# Editing a nanobody against Hfq

The nanobody covers a patch of the RNA-binding protein Hfq made mostly of beta strands, with neighbouring loops and a short piece of helix. The patch offers aliphatic and aromatic side chains, along with an aspartate and a histidine that can take part in hydrogen bonds.

Target sequence: MSKGQSLQDPFLNTLRKEKIPVSIYLVNGIKLQGQIDSFDQFVVLLKNSVSQMVYKHAISTIVPAKTVKLPQADDAAG

Starting nanobody: QVQLQESGGGLVQAGDSLRLSCTTSGSTSSIIVTGWFRQAPGEEREFGASISRGGITLYADSVKGRFTISRDNAKNTVYLQMNSLKAEDTAVYYCAAVTLDVVSGGGDFSYWGQGTQVTVSS

Backbone model:
């Protein structure tokens, strides 16, 4: 049984590993840009000329600069 | 409601180490980030370091490599280990927290302690 976070984890992890530039749109309308350095259950560490913690519950949309290929194989439980 | 209390400040010599503690109480399970800020006389409050619930740390460039933020969940305490202290580290140090009910998305710490003075003499 897959969890909602397990799909977010591969997506975020691919963005982090491949250093894909992203735009993060917050629910209050603010747009942030940078690369994902790390993340946990509640925050994303976004890096550009500075680093900042972005709170996941306040993110509306994450828009990658290029197409994201999710990790191979299955994201489903066997 | 979250309450934060700093401790461990004091007067030290340049090159010394000091460990600050930030003990939290109240709705502590709602905290997603705890941070340390500092304010020198006549200056604006500046970010020092922060740690997320999952252990992600962030440091200001001015303290990177000398300060270490850590947490002990069993004690509801976040520590700031300050090594190789310099006169320019003299400030009031504030502990602050971000909780799950924050809707602004970043940058806004909603709960603050009263501060603890750190003075580094040369």
């Amino acid at each position: 049984m897959s969890k909602g976070q397990s799909l977010q984890d591969p997506f975020l992890n691919t963005l982090r590993k491949e250093k894909i530039p992203v735009s993060i749109y917050l629910v209050n309308g603010i747009k942030l840009q940078g690369q994902i350095d790390s993340f946990d259950q509640f925050v994303v560490l976004l890096k550009n000329s500075v680093s900042q913690m972005v709170y996941k519950h306040a993110i509306s949309t994450i828009v990658p600069a290029k197409t994201v290929k999710l990790p191979q194989a299955d994201d489903a439980a066997g | 409601q979250v309450q934060l209390q700093e401790s461990g400040g004091g007067l030290v010599q340049a090159g010394d180490s000091l460990r600050l503690s930030c003990t939290t109480s109240g709705s502590t399970s709602s905290i997603i980030v705890t941070g340390w800020f500092r304010q020198a006389p006549g200056e604006e409050r500046e970010f020092g370091a922060s740690i997320s619930r999952g252990g992600i740390t962030l440091y200001a460039d001015s303290v990177k490599g000398r300060f270490t933020i850590s947490r002990d969940n069993a004690k509801n305490t976040v520590y700031l280990q300050m090594n190789s202290l310099k006169a320019e580290d003299t400030a009031v140090y504030y502990c602050a927290a971000v909780t799950l009910d924050v809707v602004s998305g970043g940058g806004d710490f909603s709960y603050w302690g009263q501060g603890t003075q750190v003075t580094v003499s040369s």

Residues are numbered sequentially along each chain, not by an antibody scheme. Every structure and outcome here is a model's prediction, not a laboratory measurement.

Of the nanobody's three binding loops, CDR2 lies across the strands, meeting target residues that include Asp40, Val43, Leu45 and Met53. CDR1 and CDR3 both rest against the target's Phe42 and Tyr55. All edits are to the binder.

Mutant 1. S52H+D108Y replaces binder Ser52, which hydrogen-bonds to target Asp40 and touches Val43 and Met53, and binder Asp108, which has no stable contact. The interface is predicted to bind far worse than the starting design's. No reliable pose emerges, so the new contacts are unknown, and the pair cannot show which edit is responsible.

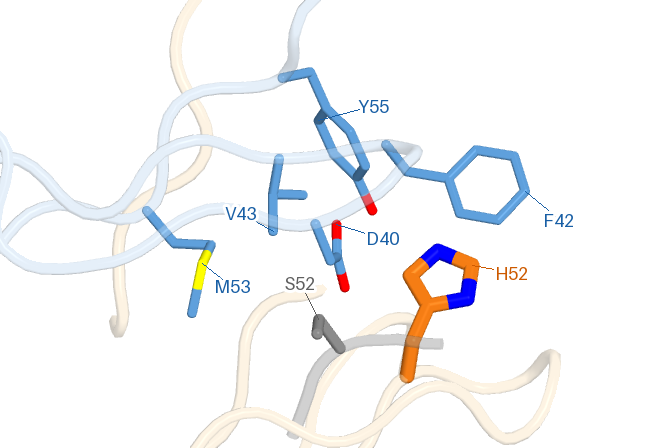
S52H is shown with the old side chain in gray, the new one in orange, and target Asp40, Phe42, Val43, Met53 and Tyr55 in blue. Only one of the repeated predictions is pictured each time, with dashes for its possible hydrogen bonds; the text goes by what most predictions agree on, which may be fewer bonds.

Mutant 2. S52L changes only that serine, the partner of target Asp40. For predicted binding, it is very harmful. The model cannot place the binder with confidence. Leucine is larger and has no hydroxyl, so it probably forfeits the hydrogen bond and crowds the aspartate.

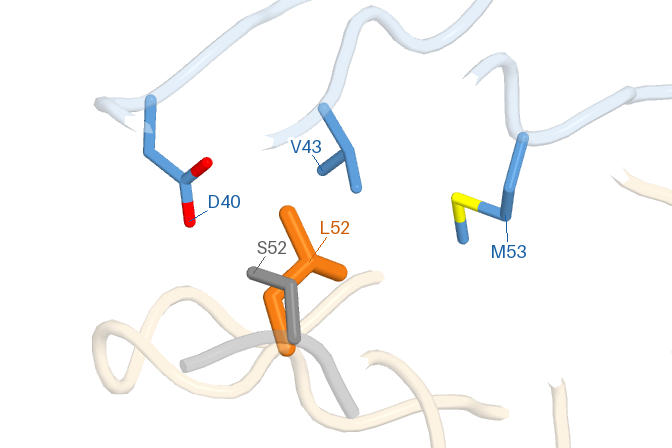
S52L is shown beside target Asp40, Val43 and Met53.

Mutant 3. V98L+L100P alters CDR3, where Val98 rests on target Tyr55 and Leu100 on target Phe42. The prediction is a probable impairment. With no dependable pose to inspect, this mutant alone cannot separate the two edits.

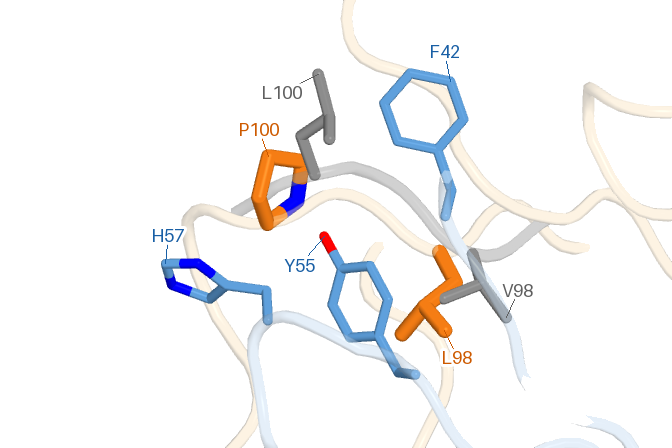
V98L+L100P is shown with target Phe42, Tyr55 and His57.

Mutant 4. V33I+R53Y enlarges binder Val33, which touches target Met53 and Tyr55, and replaces binder Arg53, which lies against target Phe42. The complex is expected to form less readily, and its geometry is uncertain. Either the extra carbon or the exchange of a flexible, charged chain for a rigid ring could disturb the fit.

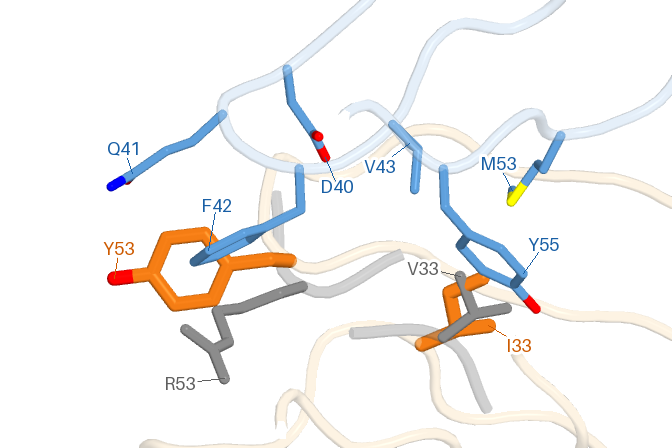
V33I+R53Y is shown near target Asp40, Phe42, Met53 and Tyr55.

Mutant 5. I32R puts a charge in CDR1, where Ile32 contacts target Phe42 and Tyr55. The computed verdict for binding is essentially no change. Arg32 keeps target Phe42 and trades Tyr55 for His57. Elsewhere, binder Ile56 gains target Val43, but binder Ser52 and Ile56 lose target Met53, and binder Gly54 loses its backbone hydrogen bond to target Asp40. Gains and losses may roughly cancel, and the edit is not kept.

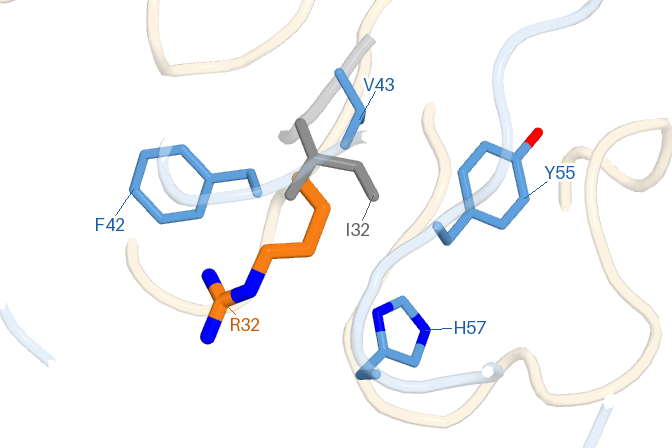
I32R is shown with target Phe42, Val43, Tyr55 and His57.

Mutant 6. V98L, now alone, lengthens the side chain that meets target Tyr55. This mutant is predicted to bind worse, and it has no trustworthy pose. The shorter valine probably fits the space beside the ring better. V98L could therefore account for mutant 3 without any harm from the proline.

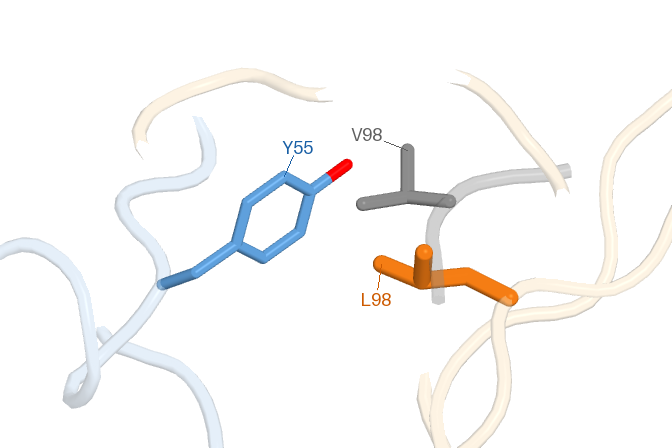
V98L is shown next to target Tyr55.

Mutant 7. I56F places a ring in CDR2, where Ile56 spans target Ser38, Phe39, Asp40, Leu45 and Met53. In the model, the edit is harmful to binding, and the new contacts cannot be read reliably. Phenylalanine is also hydrophobic, which suggests that shape matters on these strands.

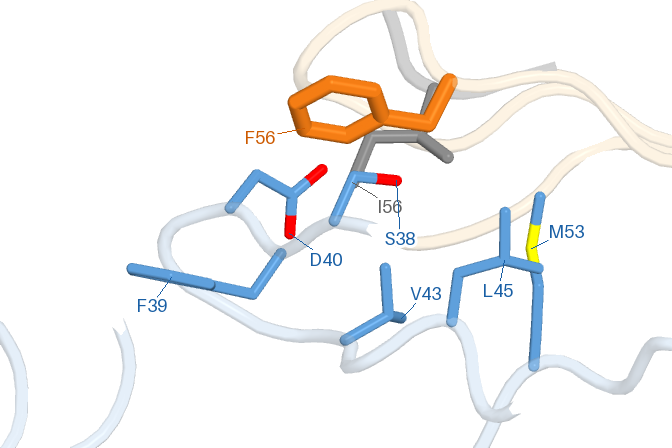
I56F is shown over target Ser38, Phe39, Asp40, Val43, Leu45 and Met53.

Mutant 8. S52T adds a methyl group to the binder serine beside target Asp40, Val43 and Met53. The forecast is a large impairment, with no convincing pose. Threonine retains a hydroxyl yet fares much like leucine, so the site may have room only for something as small as serine.

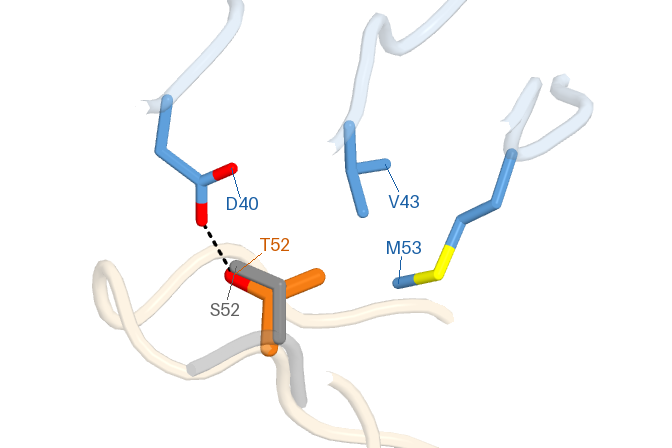
S52T is shown beside target Asp40, Val43 and Met53.

Mutant 9. I51V+L100I shortens binder Ile51, which only grazes target Met53, and reshapes binder Leu100, which leans on target Phe42. The complex is predicted to form more readily, and this becomes the best design so far. Ile100 stays against target Phe42 and adds a backbone hydrogen bond to His57. Binder Val51 has no lasting contact, and binder Ile56 loses target Met53. The new bond is a plausible source of the gain, though neither edit is tested alone.

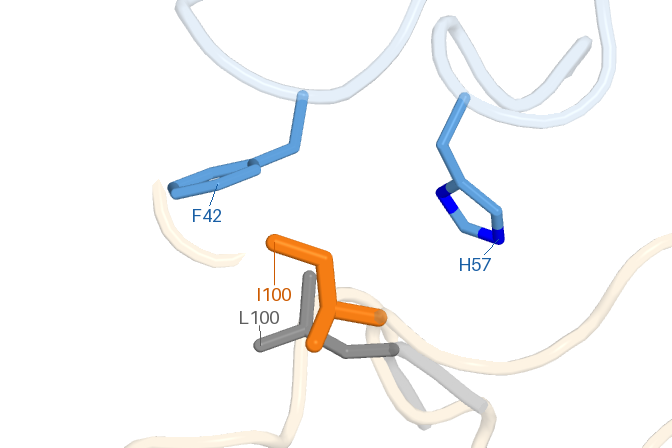
L100I is shown with target Phe42 and His57.

Mutant 10. G107K adds a long, charged side chain to a CDR3 glycine that brushes target Tyr55. Against the best design so far, the predicted verdict is severe impairment. The binder's placement becomes uncertain. So light a contact does not explain the loss, but the loop may need glycine's small size or backbone freedom.

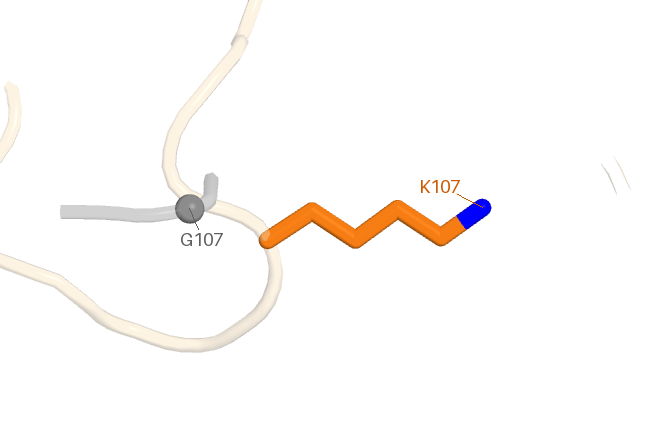
G107K is laid onto the earlier design's pose, with no target residue near enough to draw.

Mutant 11. V33I+F109I changes binder Val33, against target Met53 and Tyr55, and binder Phe109, which scarcely reaches that tyrosine. The modelled interface binds far worse and has no clear pose. Both mutants containing V33I lose ground, which casts suspicion on it, but Phe109 might also support the shape of CDR3.

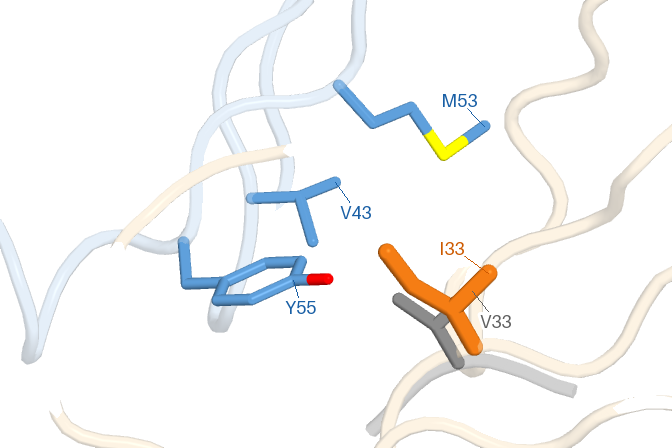
V33I is shown with target Val43, Met53 and Tyr55.

Mutant 12. R53H+G54K replaces binder Arg53, on target Phe42, and binder Gly54, whose backbone hydrogen-bonds to target Asp40. For computed binding, the pair is very harmful, leaving no reliable contacts to examine. A lysine near an aspartate might seem attractive, but losing glycine could distort the CDR2 turn. The histidine could equally be at fault.

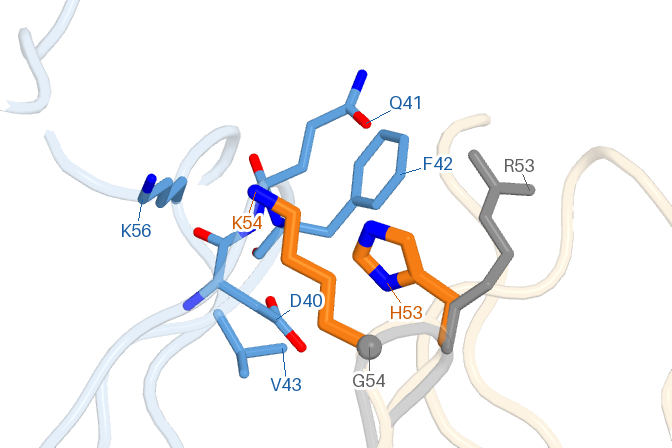
R53H+G54K is laid onto the earlier design's pose, near target Asp40, Gln41, Phe42, Val43 and Lys56.

Mutant 13. I100P replaces the binder isoleucine that touches target Phe42 and bonds through its backbone to target His57. The prediction is a probable improvement, and the proline is carried forward with I51V. Pro100 gives up the Phe42 contact but keeps the hydrogen bond, while binder Asp108 gains a backbone hydrogen bond to target Tyr55. Proline restricts the backbone and may hold CDR3 in a shape suited to these bonds. This also supports V98L as the trouble in mutant 3.

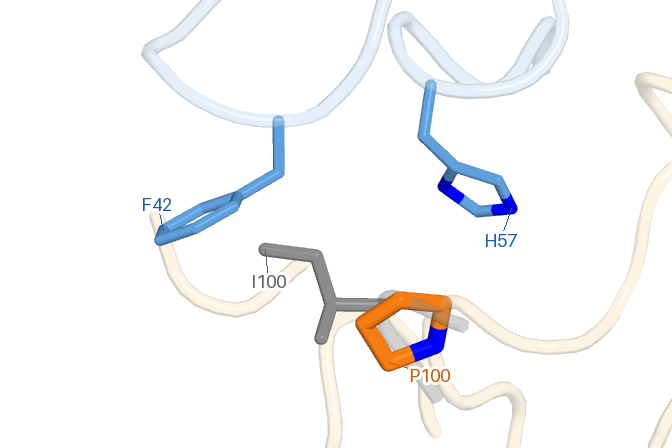
I100P is shown with target Phe42 and His57.

Mutant 14. L58Y changes binder Leu58, which now lies against target Leu45, Ser51, Gln52 and Met53. The complex is expected to form far less readily than with the best design so far. No pose is well supported. Tyrosine's long, flat side chain probably cannot settle where the compact leucine does.

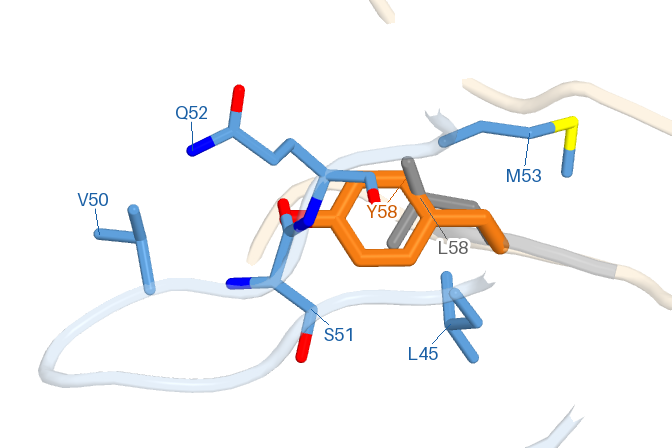
L58Y is laid onto the earlier design's pose, by target Leu45, Val50, Ser51, Gln52 and Met53.

Mutant 15. I56Y replaces binder Ile56, currently touching target Ser38, Phe39, Asp40, Val43 and Leu45. The modelled verdict for binding is a large impairment, and the new contacts are unresolved. Together with I56F, this suggests that an aromatic ring is too bulky or too flat here.

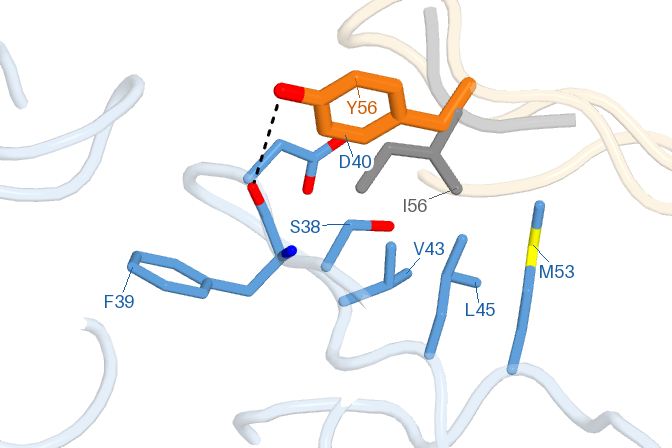
I56Y is shown over target Ser38, Phe39, Asp40, Val43, Leu45 and Met53.

Mutant 16. I56K+D108E puts a charge at that same strand contact and lengthens binder Asp108, which has a backbone hydrogen bond to target Tyr55. The interface is predicted to bind far worse, with no credible pose. Lysine may be a poor substitute for branched hydrophobic packing despite the nearby target Asp40, although D108E could contribute.

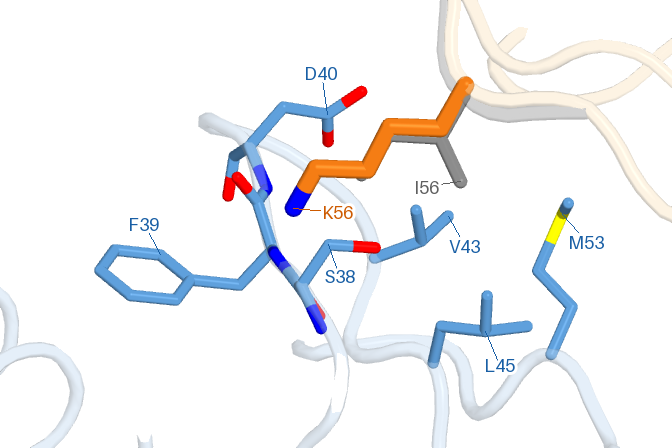
I56K is laid onto the earlier design's pose, over target Ser38, Phe39, Asp40, Val43, Leu45 and Met53.

Mutant 17. G106A adds a methyl group to a CDR3 glycine in faint contact with target Met53 and Tyr55. For predicted binding, the edit is beneficial, and it is kept. Ala106 lightly touches target Gln52 and Val54 as well as those residues. Such slight contacts hardly explain the gain, so alanine may also steady the loop.

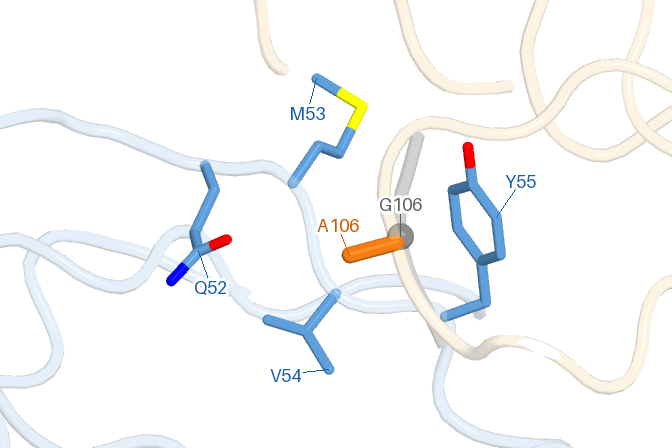
G106A is shown with target Gln52, Met53, Val54 and Tyr55.

The best design overall carries I51V+L100P+G106A. It is predicted to bind far better than the starting nanobody, and its interface is modelled with confidence.

Final nanobody: QVQLQESGGGLVQAGDSLRLSCTTSGSTSSIIVTGWFRQAPGEEREFGASVSRGGITLYADSVKGRFTISRDNAKNTVYLQMNSLKAEDTAVYYCAAVTPDVVSGAGDFSYWGQGTQVTVSS

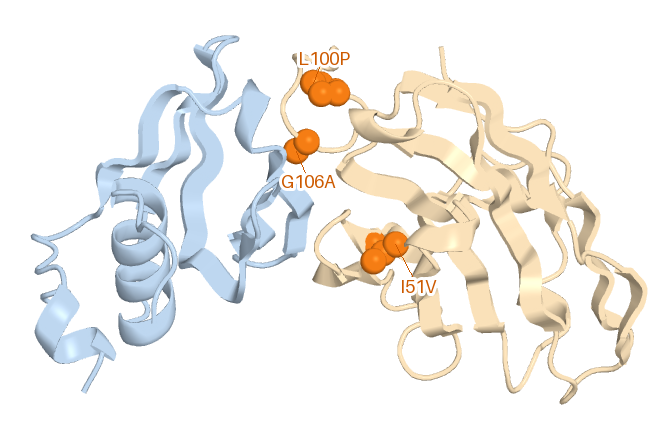
The final complex is shown with Hfq in pale blue, the binder in pale orange and the side chains of I51V+L100P+G106A as orange spheres.

On the target's strands, the predictions favor a compact CDR2. Binder Ser52 and Gly54 supply hydrogen bonds to target Asp40, while binder Ile56 and Leu58 lay branched aliphatic side chains around target Leu45. Binder Ile32, Val33, Arg53 and Val98 cover the target's Phe42 and Tyr55 between them. Position 32 tolerates arginine, whereas position 98 prefers valine to leucine.

In CDR3, the predictions favor proline at 100, alanine at 106 and glycine at 107, in a loop that engages largely through backbone hydrogen bonds. In the final model, these link binder Pro100 and Val102 to target His57, and binder Gly105, Gly107 and Asp108 to target Tyr55, against which Val102 also rests. The edits to avoid, by these predictions, are larger side chains at binder positions 52 and 98, aromatic rings at 56 and 58, and lysine at 107. Isoleucine at 33 and lysine at 54 or 56 are also suspect, though they appear only alongside other edits.